The target was a bacterial protein adenylyltransferase.

Target sequence: MSSIKYGTDDDPYSYKGTDILINKLDIRTNIILEKAEEEISTLAANSIDFSGLPFDANYWKSIHKLLFTDLYSWAGEFRTVNITKGSTIFCNPLYIDNELNKLFNNFNNMSSFSELSHSDLIQHVSEFYIELNLIHPFREGNGRSQRILFDHILANCGYSLEWNKITKDIWLQANICGVELNYKPMEDIISKCLKEF

Starting minibinder: SWKDLSKEEKRKILLFANKGTKAQLEEQYAKVKELQIAAVKDGSKAAKQKARFKLALYNQAIRNYKQTVRKIKALE

Nothing was measured in a lab: every structure was predicted, and every effect was called from those computed models.

The first design, W2F/F16K/T21Q, ranked far worse than the starting binder. In that binder, Trp2 lay against target Lys35, Phe16 in the first helix packed against target Leu25, Ile40 and Asp70, and Thr21 only grazed the target. The variant could not be placed reliably. Putting a charge beside two hydrophobic residues was a plausible cause, but three replacements shared the result.

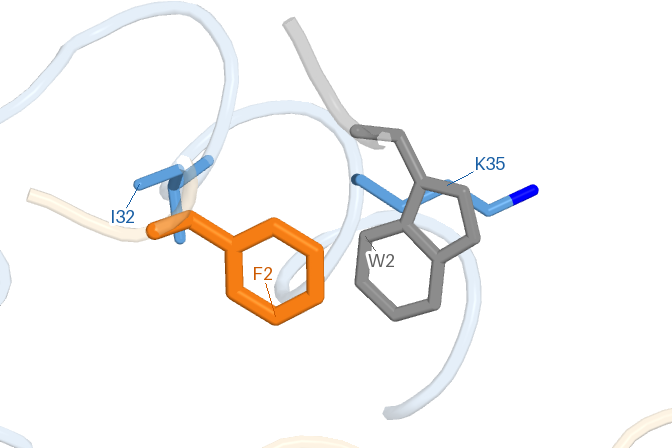
W2F near target Ile32 and Lys35, with the variant laid onto the earlier pose, the old side chain in gray, the new in orange and target residues in blue. Only one of the repeated predictions is pictured each time, with dashes for its possible hydrogen bonds; the text follows the consensus of the predictions, so the two can differ.

K19R left predicted binding essentially unchanged. Lys19, in the loop after the binder's first helix, formed a salt bridge with target Asp70, and arginine formed the same one, so either positive side chain seemed to serve. The starting binder remained the template, the best design so far and the basis for further replacements.

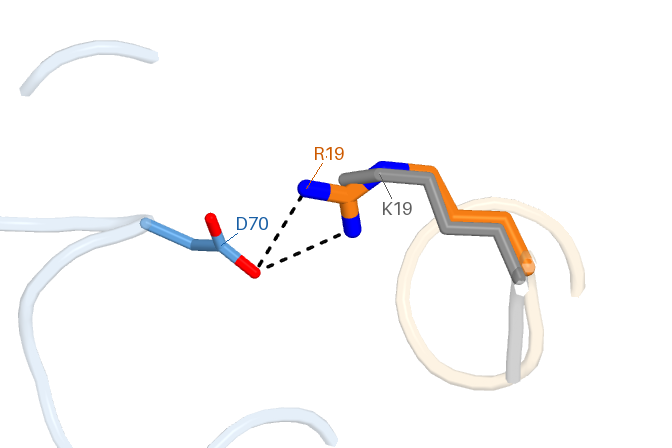
K19R beside target Asp70.

S6T/Q49R was predicted to bind better. Binder residue 6 had no lasting contact as serine or threonine. In the third helix, Gln49 had touched target Gly158, and the longer arginine reached Cys157 as well. That reach was the likelier source of the gain, though the binder's Leu5, Ile13 and Gln28 also added contacts. This design became the template.

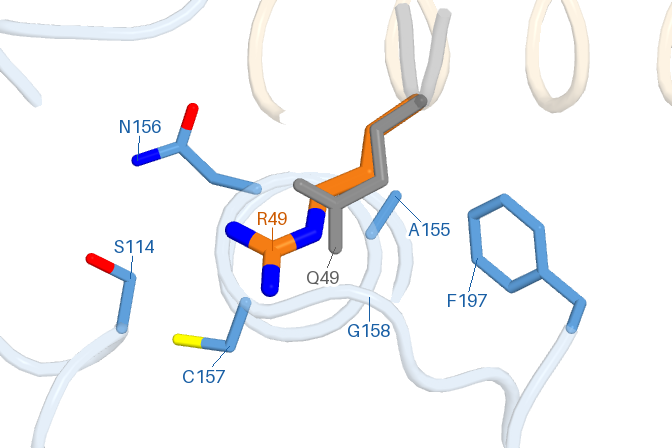
Q49R with target Asn156, Cys157, Gly158 and Phe197.

K31R/F53D ranked far lower and yielded no trustworthy pose. Binder Lys31, in the second helix, had paired with target Asp49, while Phe53 in the third sat among target Phe50, Asp151, His152, Ala155 and Phe197. Arginine kept the charge at 31, so suspicion fell on the aspartate, which replaced a well-packed ring with a negative charge next to target Asp151.

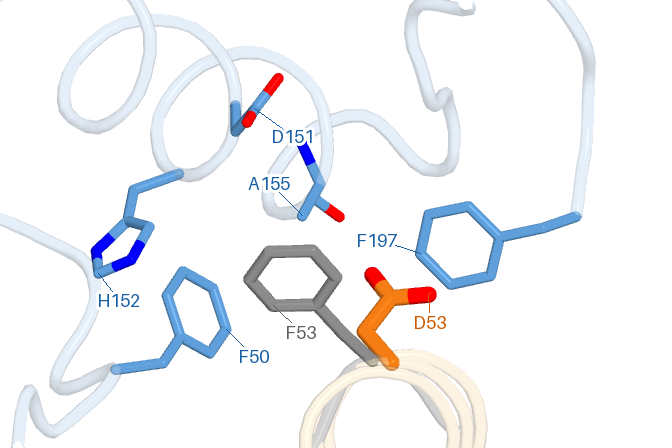
F53D, with the variant laid onto the earlier pose, among target Phe50, Asp151, His152, Ala155 and Phe197.

Q28N/F53Y also ranked far worse, with no dependable placement on the target. Binder Gln28 had rested on target Asn46, and asparagine is shorter. Tyrosine adds only a hydroxyl to Phe53, but a snug pocket may have had no room for it. Neither replacement was tested alone, so that remained an inference.

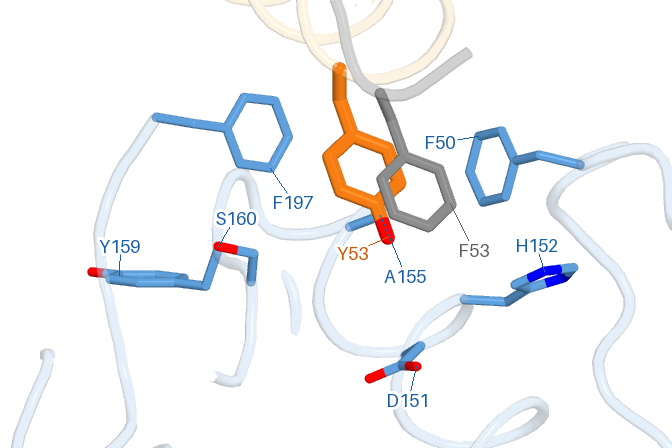
F53Y among target Phe50, Asp151, His152, Ala155 and Phe197.

With A56I, predicted binding improved. Ala56, one helical turn beyond Phe53 on the binder, had made no steady contact, whereas isoleucine packed against target Phe197. Binder Arg49 also gained hydrogen bonds to the backbone of target Asn156 and Cys157. This single replacement earned the credit, probably by covering an aromatic surface with a larger hydrophobic group, and it joined the template.

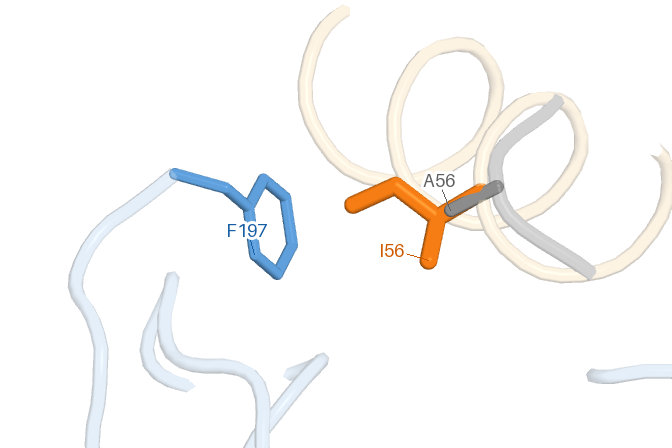
A56I next to target Phe197.

Q28V/R49L/K54R was predicted to bind worse. Binder residue 28 was by then marginal before and after, and Arg54 preserved the salt bridge from Lys54 to target Asp49. The clearest change was at binder position 49, where leucine still touched target Gly158 and Phe197 but lost the packing on Cys157 and the backbone hydrogen bonds. It may have been too short.

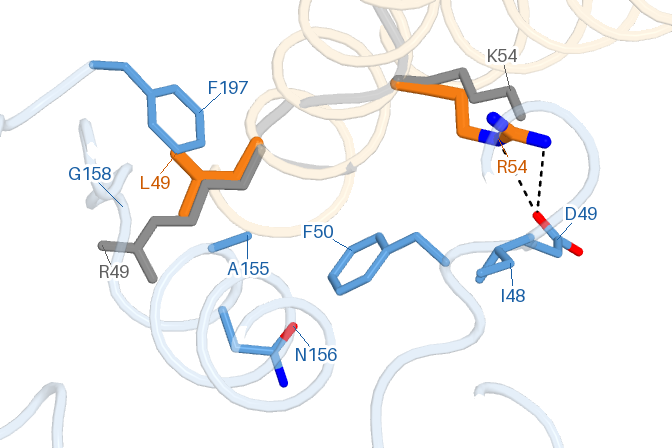
R49L and K54R with target Asp49, Asn156, Gly158 and Phe197.

N18G/R49H/K71Q fell far down the ranking, and its pose was too uncertain to read. On the binder, Asn18 had packed on target Leu43, Arg49 had gripped the Asn156 to Gly158 stretch, and Lys71 had paired with target Glu39. Glycine removed a side chain, histidine shortened one and glutamine neutralized another, so the blame could not be apportioned.

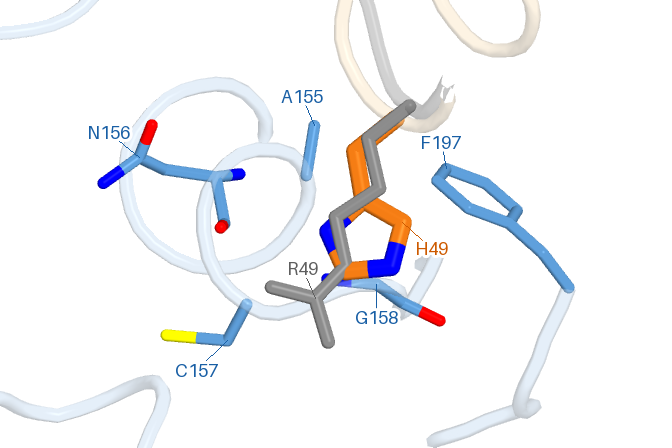
R49H near target Asn156, Cys157, Gly158 and Phe197.

For E9A/K50H, predicted binding was reduced. Binder Glu9 had packed on target Ile32, and alanine gave up that contact. His50 kept the packing of binder Lys50 on target Phe50 and added a hydrogen bond to its backbone. That apparently did not make up for losses elsewhere, which included the salt bridge from binder Lys31 to target Asp49.

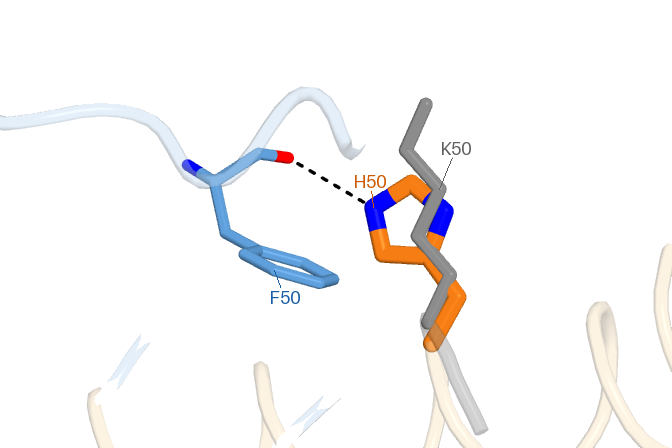
K50H beside target Phe50.

F16A/R49Q ranked far below the template. Binder Ala16 touched only target Leu25, abandoning Ile40 and Asp70, and Gln49 retreated to target Gly158, without the hydrogen bonds. Binder Lys12 picked up contacts with target Leu25, but the result suggested that these were a poor exchange for shrinking side chains at two separate patches.

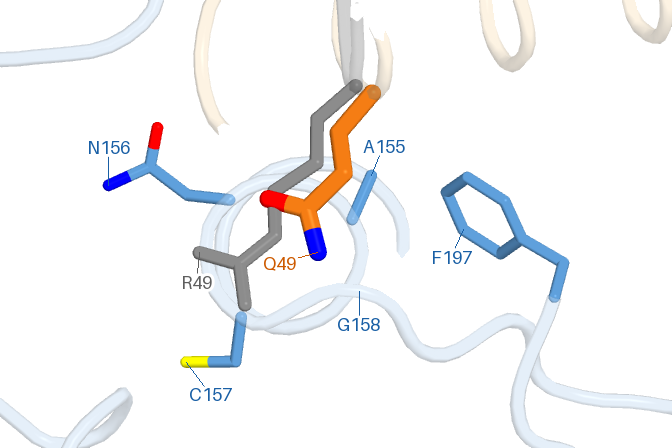
R49Q near target Asn156, Cys157, Gly158 and Phe197.

I13V/T21D ranked much lower too, and no convincing complex emerged. Binder Ile13 had lain along target Lys35, Ala36 and Glu39, and Thr21 had brushed target Leu43 and Asn46. Valine may have weakened the helix packing, or aspartate may have been unwelcome beside a leucine.

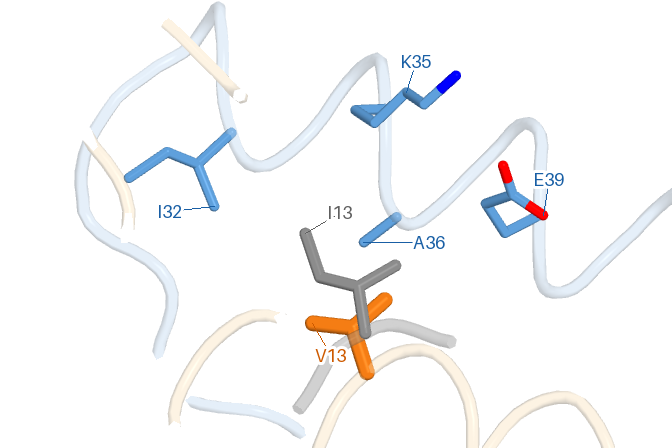
I13V with target Ile32, Lys35, Ala36 and Glu39.

S1D/R52D ranked about level with the template. The binder's first residue stayed at the fringe near target Ile31, and Asp52 packed on target Phe197 as Arg52 had. Since even a charge reversal was tolerated, position 52 seemed to depend little on charge.

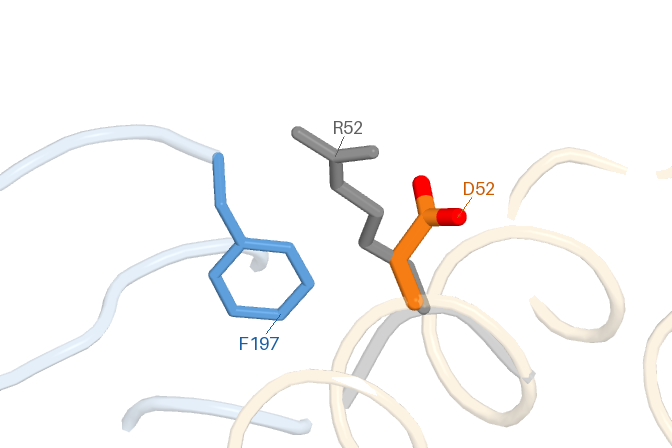
R52D beside target Phe197.

L25A/K31T was predicted to destabilize the complex. Binder Leu25 had only skimmed target Asn46, and alanine lost that touch. Threonine, short and neutral, could not replace the salt bridge from binder Lys31 to target Asp49. This was the more obvious loss, although removing the leucine might also have mattered.

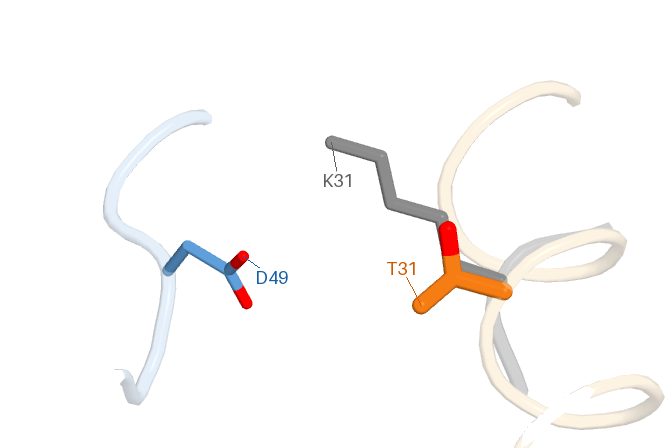
K31T near target Asp49.

S1E/R49W made no real difference to predicted binding. Binder residue 1 remained peripheral. Trp49 lacked the backbone hydrogen bonds of arginine, yet spread over target Asn156, Cys157, Gly158 and Phe197. Broad packing could apparently substitute for those bonds, and the template kept its arginine.

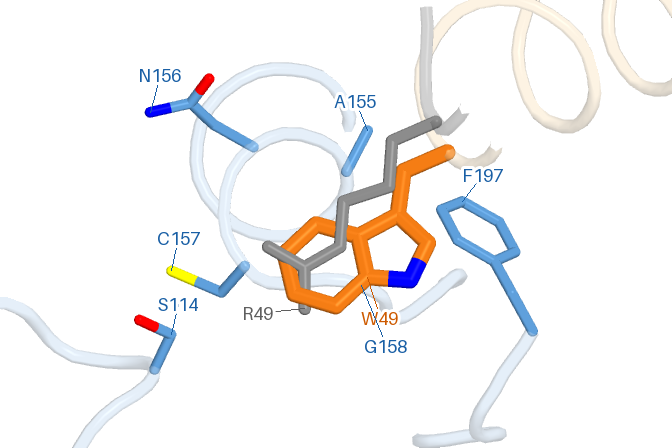
R49W with target Asn156, Cys157, Gly158 and Phe197.

K12P/T21V/T68S ranked higher. At the start of the binder's second helix, valine packed on target Leu43, which threonine had scarcely reached. Swapping a hydroxyl for a methyl suited that hydrophobic neighbor and may have supplied the gain. Binder Ser68 kept its contact with Leu43, and residue 12 made no steady contact before or after, so the contacts did not reveal any role for the proline. Although binder Leu5 and Ile13 lost some packing, all three replacements entered the template.

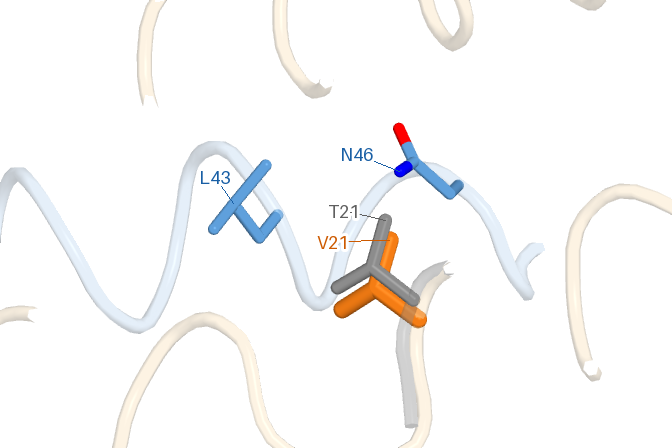
T21V with target Leu43 and Asn46.

W2F/F16K/R49Q was predicted to bind far worse. Binder Phe2 kept the contact with target Lys35 and added Glu39, while Gln49 lost the backbone hydrogen bonds and the packing on target Cys157. Binder Lys16 touched the same residues as phenylalanine, but now brought a charge to target Leu25 and Ile40. Keeping the same neighbors did not necessarily mean suiting them, though the lysine's share of the drop was unknown.

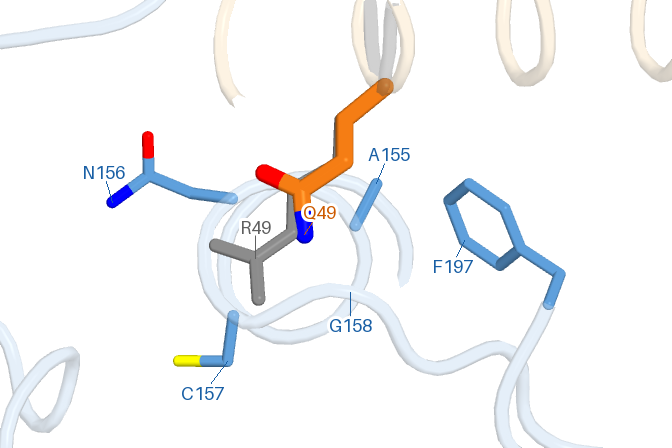
R49Q with target Ala155, Asn156, Cys157, Gly158 and Phe197.

S1L/Q28S/R49Y ranked roughly the same as the template. Binder residues 1 and 28 contributed little contact in either form. Tyr49 covered target Cys157, Gly158 and Phe197 without the hydrogen bonds, again suggesting that a large ring could stand in for arginine. The salt bridge from binder Lys31 also disappeared without an evident net cost, so it did not look indispensable.

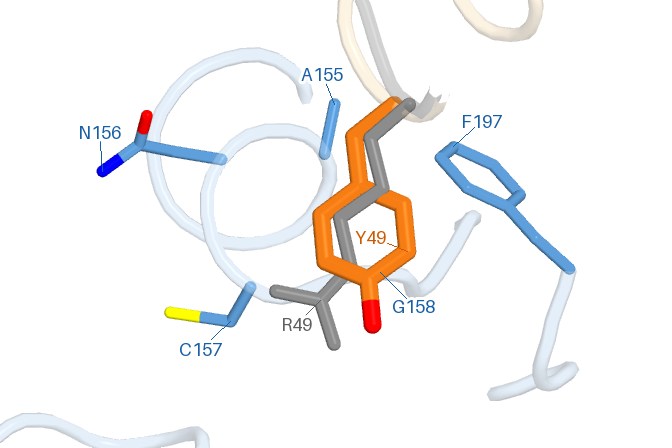
R49Y with target Cys157, Gly158 and Phe197.

K19R, tried on this later template, again left predicted binding unchanged. Binder Lys19 no longer held a steady contact, and arginine restored the salt bridge to target Asp70. The pair brought no gain, perhaps because water competed well for these charges, and it was not carried forward.

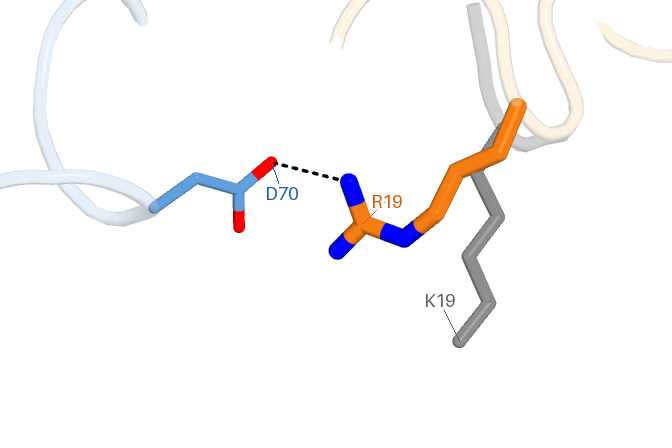
K19R near target Asp70.

The best design overall thus carried S6T/K12P/T21V/Q49R/A56I/T68S. It ranked far above the starting binder, with a confidently predicted interface.

Final sequence: SWKDLTKEEKRPILLFANKGVKAQLEEQYAKVKELQIAAVKDGSKAAKRKARFKLILYNQAIRNYKQSVRKIKALE

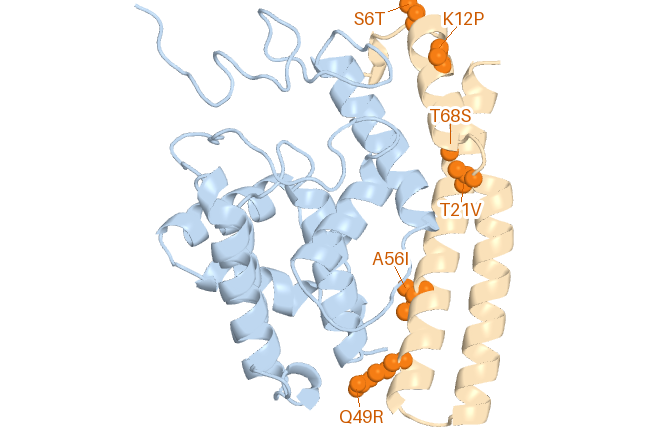
The final complex, with the target in pale blue, the binder in pale orange and side chains that differ from the start as orange spheres.

The predictions favored a binder that covered two patches on this target. At the first, binder Phe53 sat among target Phe50, His152, Ala155 and Phe197, and Ile56 extended the hydrophobic cover over Phe197. Beside them, binder position 49 did best with a large side chain reaching target Cys157 and Gly158: arginine, or about equally tryptophan or tyrosine. At the second patch, they favored hydrophobic residues along the target surface from Leu25 to Leu43, namely binder Ile13, Phe16 and Val21. The favored design also kept binder Lys31 and Lys54 opposite target Asp49, and Lys71 opposite target Glu39, while binder positions 1, 19 and 52 tolerated the replacements tried.

The predictions went against designs with aspartate or tyrosine at binder position 53, lysine or alanine at 16, aspartate or glutamine at 21, and glutamine, leucine or histidine at 49. Each came with other replacements, so these were cautions rather than isolated effects. Overall, the models favored keeping the packed phenylalanines and filling nearby gaps with nonpolar side chains over adding a salt bridge at the edge.